# Refining a nanobody against a plasmid maintenance killer protein

The starting design is a 125-residue nanobody modelled against a bacterial plasmid maintenance system killer protein.

Target sequence: MSERPVVLRAHRKLRLLNAASELNSLRVPPGNRLEKLVGDRAGQHSIRINDQYRICFIWTDTGPMDVEITDYH

Starting nanobody: QVQLQESGGGLVQPGSSLRLSCAASGFPFFLYDMHWVRQAPGKGPEWVSIISMDPDIINYATSVKGRFSISRDNPSKTLYLQMNSLRPEDSAVYYCARLPSLFPGPTVELLLRYRGQGTQVTVSS

A model of the two together, with the target as the first chain:
């Protein structure tokens, strides 16, 4: 399985996250599947890269922080 | 959890070559920019090199450009640093590193938070 398409999608989603002026901007496109996380990640949100990977972050007054890419469970 | 383990250091004479390796696990390695950072005794940490995730963009500190070469093998989750024409001032503990967060951009201090235990490189005449 080529990793290049996943890398390109991750890069696009990171650019979108970095450019967002407010949290609700991330609901578009709907494929982002913006979620508020619970449990060990309470206080974080995520947007989807694909069925396997997501971007997790904390939304603050100055934008996203603690941005990381993780595998879905 | 994020794990990084460096190896390949040693004691060598000036002009020698060494190849460092870093085994990574606990994160999707291919989706992260990877760095080498070094720290000599009594000195602050010094950024050495980056290899990006997309595209594969490579850059070096001026002090090592032309002598060091960074590479990665994503299937084996391994980062490398080929060090040629070693000098006494290259003596340091070398760490492979990843940022704790993809934003903001890298600082040496942030790179030290997600690093391995390091591998010692000593270049002496």
């Amino acid at each position: 399985m080529s990793e290049r398409p996943v890398v390109l999608r991750a890069h696009r989603k990171l650019r979108l996250l970095n450019a967002a002026s407010e949290l609700n901007s991330l609901r578009v496109p709907p494929g982002n599947r913006l979620e508020k996380l619970v449990g060990d990640r309470a206080g974080q949100h995520s947007i989807r890269i694909n069925d396997q990977y997501r971007i997790c972050f904390i939304w603050t007054d100055t934008g996203p922080m603690d941005v990381e890419i993780t595998d879905y469970h | 959890q994020v794990q990084l383990q460096e190896s390949g250091g040693g004691l060598v004479q000036p002009g020698s070559s060494l190849r460092l390796s870093c085994a990574a696990s606990g994160f999707p390695f291919f989706l992260y920019d990877m760095h080498w950072v070094r720290q000599a005794p009594g000195k602050g940490p010094e950024w050495v090199s980056i290899i990006s995730m997309d595209p594969d963009i490579i850059n070096y500190a001026t002090s090592v450009k032309g002598r060091f070469s960074i590479s990665r093998d994503n299937p084996s989750k391994t980062l490398y640093l080929q060090m040629n024409s070693l000098r006494p001032e290259d003596s340091a503990v070398y760490y492979c590193a990843r940022l704790p967060s993809l934003f903001p951009g890298p600082t040496v201090e942030l790179l030290l938070r997600y690093r391995g235990q390091g591998t010692q490189v000593t270049v002496s005449s």

Every structure and binding outcome here is a computed prediction, not a measurement. Numbering runs sequentially along each chain, without an antibody scheme.

The nanobody sits across a helix and neighbouring strands. In CDR1, Pro28 rests on target Tyr53 and Ile69, Phe30 and Leu31 cover target Val6, Val7 and Tyr53, and Tyr32 hydrogen-bonds to the backbone of target Ile69. In CDR2, Asp54 forms a salt bridge with target Arg4. In CDR3, Ser101 and Leu102 hydrogen-bond to the backbone of target Val67, while Leu102 and Phe103 lie against target Leu14.

Each round makes a replacement in the parent, the best nanobody so far.

## Round 1: leucine 31 to phenylalanine

With leucine 31 changed to phenylalanine, the complex is predicted to be about as tight as the parent's, so the parent stays. Leu31 touches target Val6, Val7, Tyr53 and Ile69. Another nonpolar side chain plausibly suits this hydrophobic patch, though the ring's placement is uncertain.

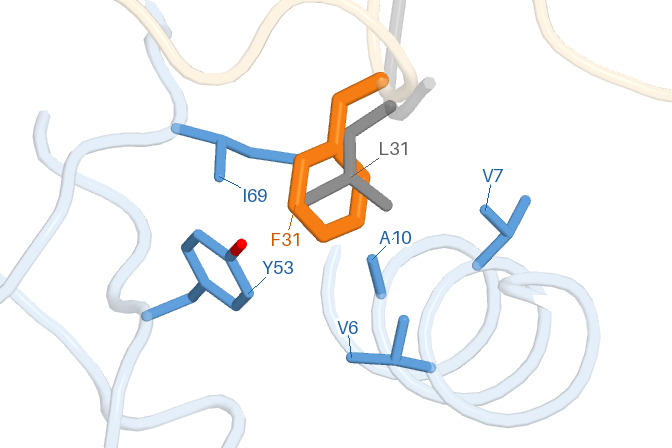
Leucine 31 to phenylalanine, with the old side chain gray, the new one orange, and target Val6, Val7, Ala10, Tyr53 and Ile69 blue. The close-ups each come from a single predicted structure, whose polar contacts are dashed; the text goes by what most predictions agree on, which may be fewer bonds.

## Round 2: aspartate 54 to glutamate

For aspartate 54 to glutamate, the computed verdict is neutral, and the replacement is set aside. Asp54 pairs with target Arg4 and touches target Val7. Glutamate carries the same charge on a longer arm, but without a reliable pose we cannot tell whether the salt bridge survives.

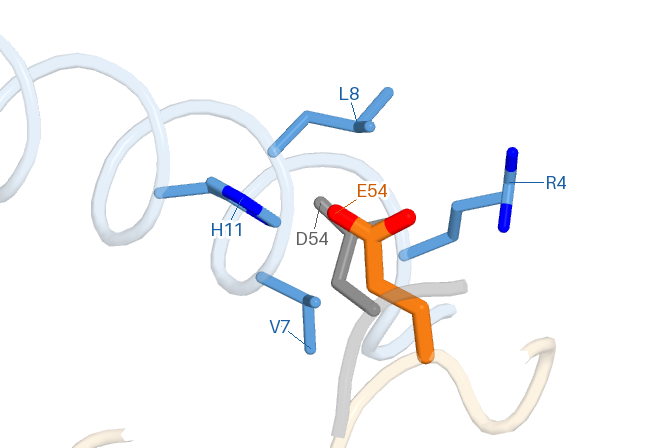
Aspartate 54 to glutamate, beside target Arg4, Val7, Leu8 and His11.

## Round 3: proline 28 to glutamate

The proline 28 to glutamate variant loses predicted strength against the parent. Pro28 lays its ring against target Tyr53 and Ile69. The variant's contacts are uncertain, but a flexible, charged side chain is probably a poor substitute on this largely nonpolar surface.

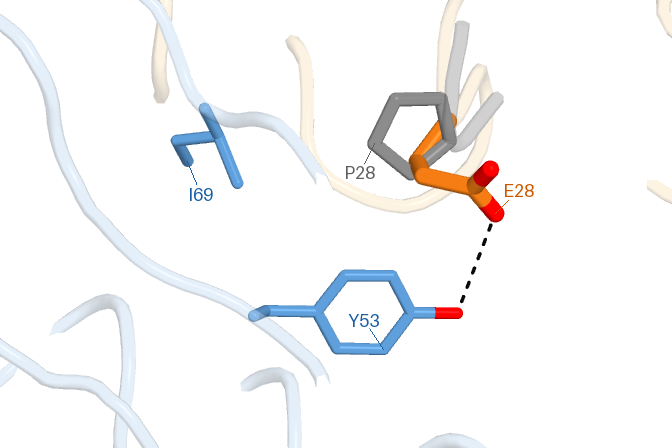
Proline 28 to glutamate, beside target Tyr53 and Ile69.

## Round 4: leucine 31 to lysine

Changing leucine 31 to lysine is expected to give a looser complex than the parent's. No dependable pose emerges. Since phenylalanine is tolerated here, the likely problem is bringing a charge among target Val6, Val7, Tyr53 and Ile69.

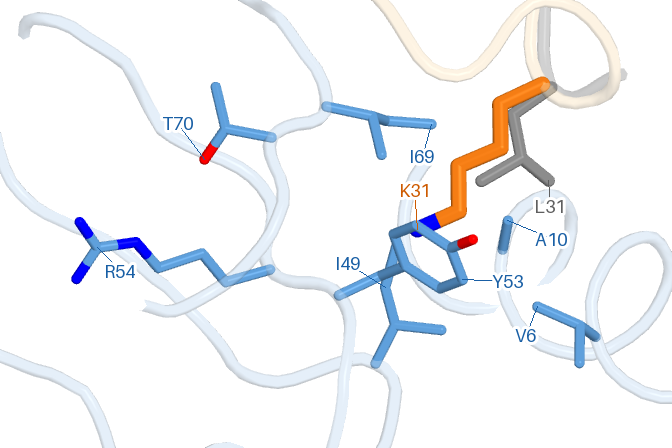
Leucine 31 to lysine, laid onto the parent's pose near target Val6, Ala10, Tyr53 and Ile69.

## Round 5: methionine 53 to tyrosine

Methionine 53 to tyrosine is computed to be detrimental. The binder's Met53, in CDR2, only grazes target Val7 and Leu14. Light contact need not mean spare room, and a rigid ring may fail to fit where methionine can bend, although the variant has no trustworthy pose to show this.

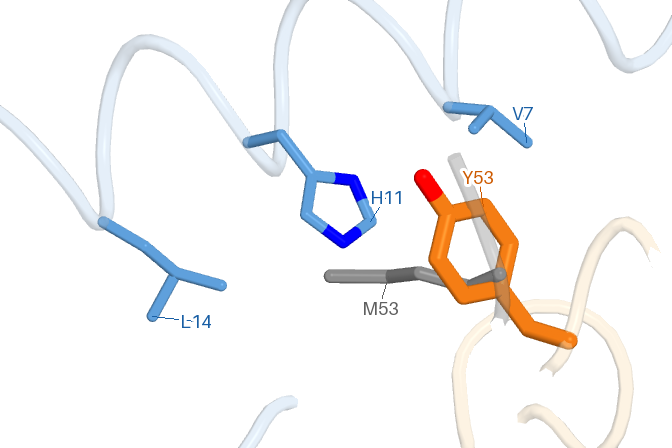
Methionine 53 to tyrosine, near target Val7, His11 and Leu14.

## Round 6: methionine 53 to phenylalanine

With methionine 53 changed to phenylalanine, the modelled interaction is weaker than the parent's. Its placement near target Val7 and Leu14 is again unresolved. Both aromatics lose, which suggests that the trouble lies in the ring's bulk or shape more than in tyrosine's hydroxyl.

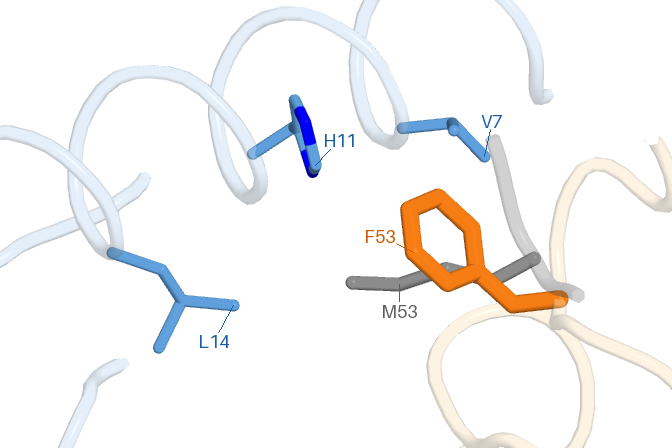
Methionine 53 to phenylalanine, near target Val7, His11 and Leu14.

## Round 7: phenylalanine 103 to glycine

Changing phenylalanine 103 to glycine gives a complex predicted to be far tighter, and this variant becomes the parent. Phe103 contacts target Leu14, Leu17, Asn18, Pro64 and Val67, whereas Gly103 makes no lasting contact.

Those losses do not explain the gain. Removing the ring, or adding glycine's backbone freedom, may let CDR3 settle more comfortably. A residue with many contacts can still be worth replacing.

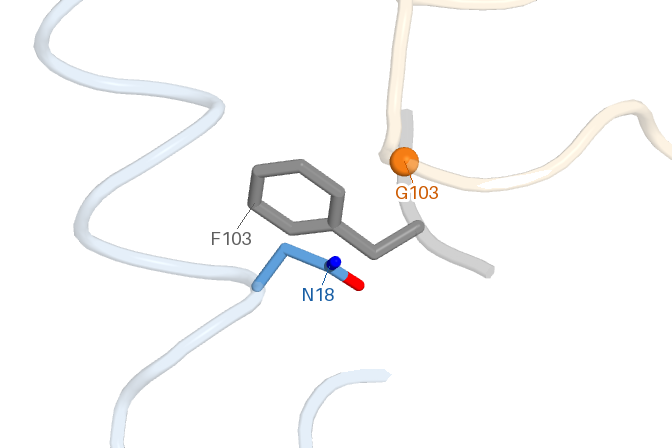
Phenylalanine 103 to glycine near target Asn18, with the old binder laid onto the new pose.

## Round 8: tyrosine 114 to glycine

The computed verdict on tyrosine 114 to glycine is unfavorable. Neither residue holds a contact with the target, so the interface offers no explanation. The tyrosine may support the base of CDR3, which glycine would leave too mobile.

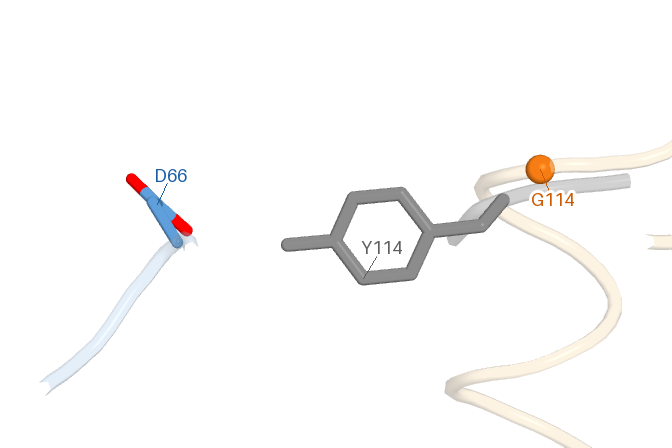
Tyrosine 114 to glycine, with target Asp66.

## Round 9: proline 28 to leucine

The proline 28 to leucine variant loses a great deal of predicted strength. In this parent, Pro28 meets target Tyr53, Ile69 and Thr70, while leucine cannot be placed with confidence. With both a charged and a hydrophobic replacement losing, proline's compact shape or its restraint on CDR1 seems to matter.

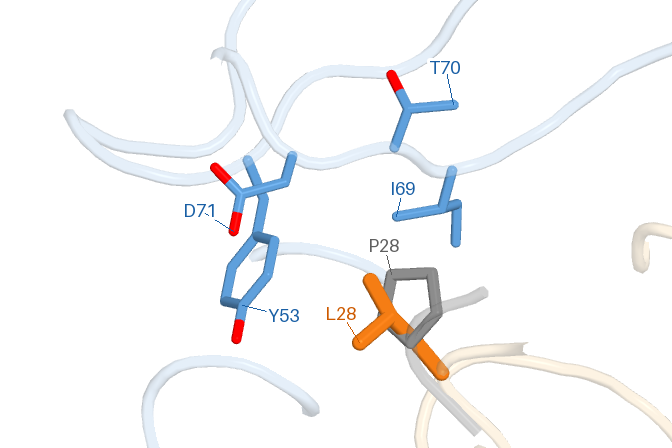
Proline 28 to leucine, beside target Tyr53, Ile69, Thr70 and Asp71.

## Round 10: proline 104 to arginine

With proline 104 changed to arginine, the complex is expected to be tighter, and the replacement joins Gly103 in the parent. Pro104 has no stable partner, but Arg104 hydrogen-bonds to target Asn18. Binder Leu102 also gains a backbone hydrogen bond to that asparagine while leaving target Leu14. The new polar contacts appear to outweigh the lost packing.

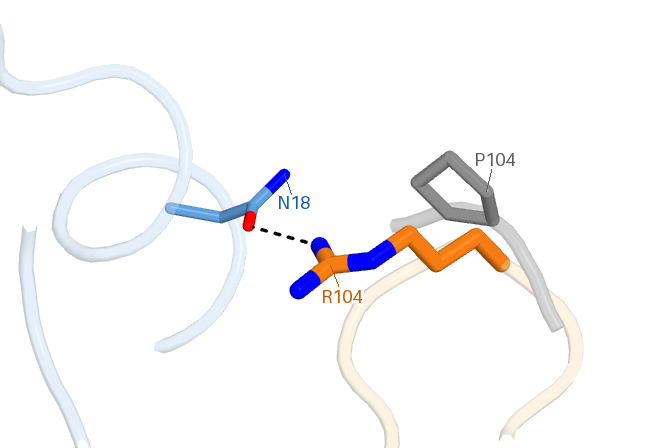
Proline 104 to arginine, beside target Asn18.

## Round 11: arginine 113 to phenylalanine

Arginine 113 to phenylalanine is predicted to be harmful. Arg113, in CDR3, forms a salt bridge with target Asp66, and phenylalanine finds no steady contact in its place. Losing that charge pair is the simplest reading.

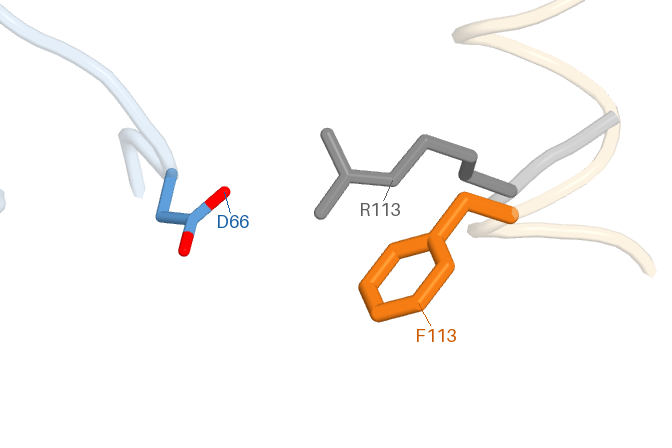
Arginine 113 to phenylalanine, beside target Asp66.

## Round 12: proline 100 to phenylalanine

The modelled interaction weakens on changing proline 100 to phenylalanine. Pro100, in CDR3, sits against target Leu14, Val67 and Ile69. Phe100 keeps these and adds target Glu68, while binder Leu102 gains packing against target Leu14 and Asn18. The added contacts do not account for the loss, which may reflect proline's role in shaping the loop.

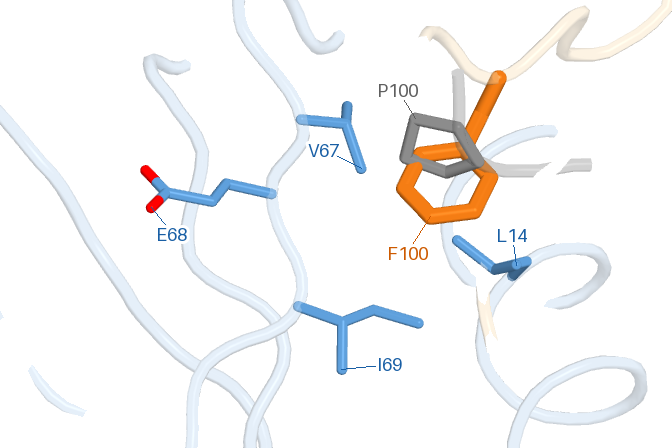
Proline 100 to phenylalanine, among target Leu14, Val67, Glu68 and Ile69.

## Round 13: aspartate 54 to isoleucine

Changing aspartate 54 to isoleucine is predicted to tighten the complex, and this variant becomes the parent. By now Asp54 only brushes target Arg4 and Val7, without its original salt bridge. Ile54 instead rests against target His11. Trading an underused charge for nonpolar packing probably helps, a reason to recheck contacts as the parent changes.

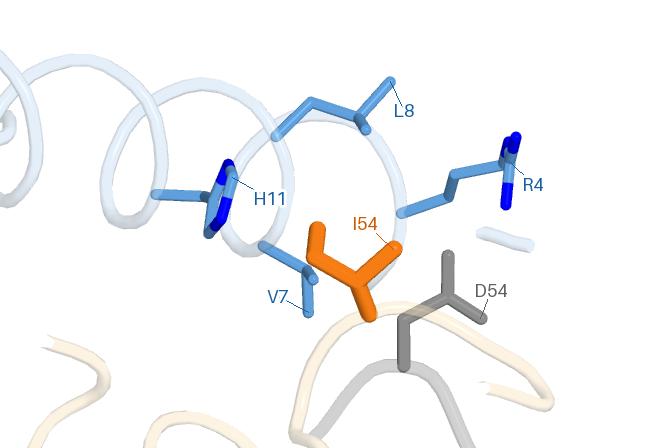
Aspartate 54 to isoleucine, near target Arg4, Val7, Leu8 and His11.

## Round 14: phenylalanine 30 to histidine

For phenylalanine 30 to histidine, the computed effect is detrimental. Phe30 spans target Glu3, Val6, Val7 and Tyr53, but His30 keeps only the glutamate and tyrosine. The smaller, more polar ring seems less able to cover the helix's valines.

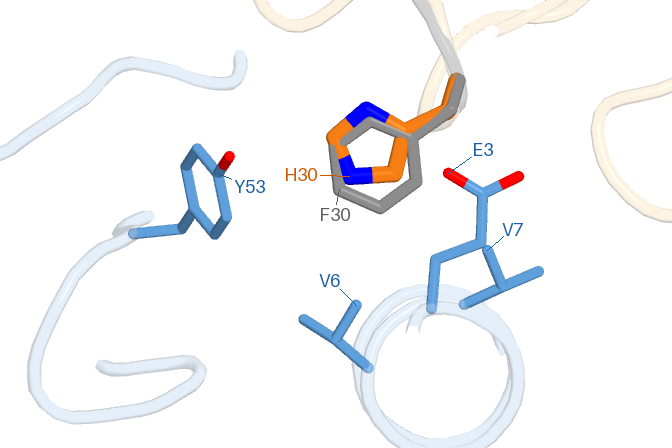
Phenylalanine 30 to histidine, beside target Glu3, Val6, Val7 and Tyr53.

## Round 15: leucine 31 to tyrosine

The leucine 31 to tyrosine variant falls far below the parent in predicted strength. Leu31 still occupies the patch formed by target Val6, Val7, Tyr53 and Ile69, and the variant's pose is uncertain. Phenylalanine's neutral result points to the cost of burying tyrosine's hydroxyl, although that comparison involves an earlier parent.

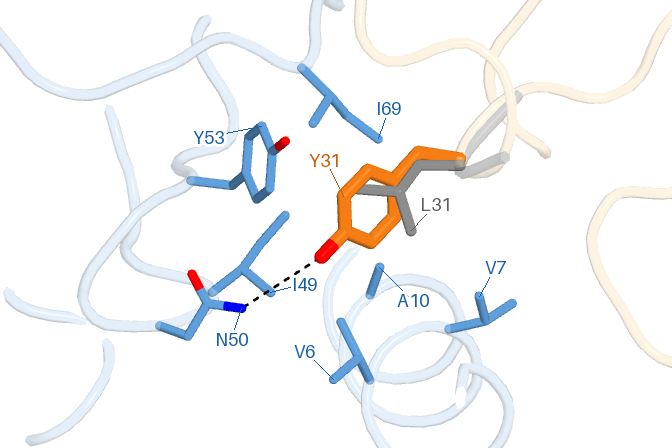
Leucine 31 to tyrosine, near target Val6, Val7, Ala10, Tyr53 and Ile69.

## Round 16: valine 108 to isoleucine

With valine 108 changed to isoleucine, the complex is expected to be about as tight as before, so valine stays. Neither side chain engages the target consistently from this CDR3 position. Binder Leu102 picks up packing against target Leu14 and Asn18, with no evident benefit.

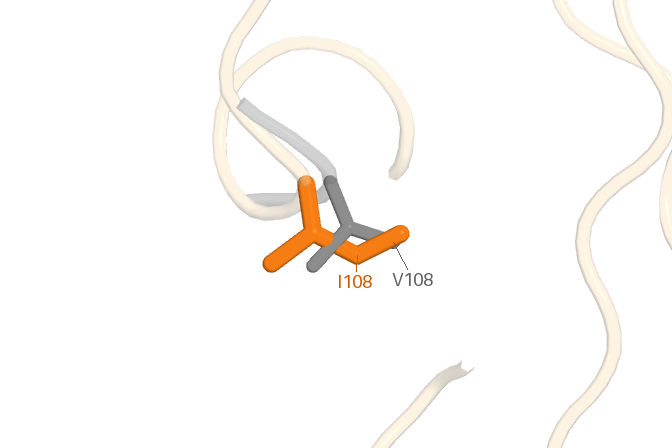
Valine 108 to isoleucine, with no target residue close enough to draw.

## Round 17: isoleucine 54 to leucine

The isoleucine 54 to leucine variant keeps the parent's predicted strength, and isoleucine is retained. Both isomers lie against target His11, suggesting that nonpolar bulk matters more here than where the side chain branches.

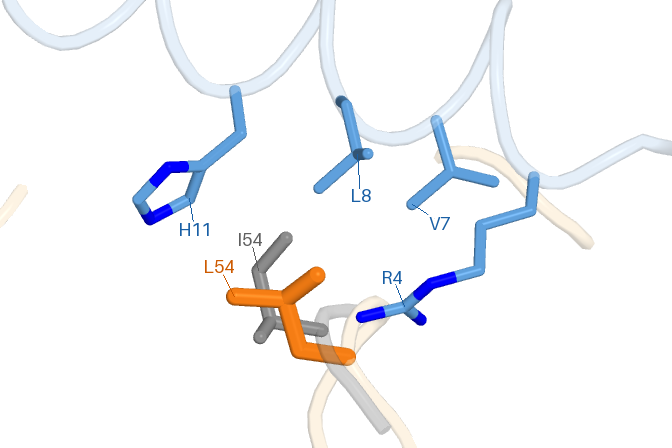
Isoleucine 54 to leucine, near target Arg4, Val7, Leu8 and His11.

## The resulting design

The best design combines phenylalanine 103 to glycine, proline 104 to arginine and aspartate 54 to isoleucine. It is predicted to bind far better than the start, and its interface is modelled with confidence.

Final nanobody: QVQLQESGGGLVQPGSSLRLSCAASGFPFFLYDMHWVRQAPGKGPEWVSIISMIPDIINYATSVKGRFSISRDNPSKTLYLQMNSLRPEDSAVYYCARLPSLGRGPTVELLLRYRGQGTQVTVSS

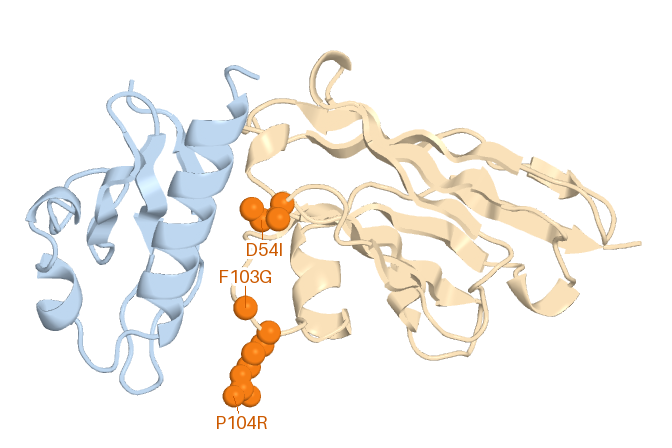
The whole final complex, with the target pale blue, the binder pale orange, and side chains that differ from the start as orange spheres.

## What this target wants from a binder

The predictions favor nonpolar cover for target Val6, Val7, Tyr53 and Ile69. CDR1 supplies it with proline at 28, phenylalanine at 30 and leucine at 31, where phenylalanine is also tolerated. Binder Tyr32, never varied, adds a hydrogen bond to the backbone of target Ile69.

In CDR2, they favor flexible methionine at 53, which ends up against target Val7, Ala10 and His11, and isoleucine or leucine at 54 against that same histidine.

In CDR3, Pro100 and Leu102 cover target Val67, and Leu102 makes a backbone hydrogen bond to target Asn18. The predictions prefer glycine at 103, arginine at 104 and 113, and tyrosine at 114, although none of these is among the final model's main contacts.

The changes to avoid, on these predictions, are charged or polar side chains in the CDR1 hydrophobic patch, loss of proline at 28, and aromatic rings at binder positions 53, 100, 103 and 113.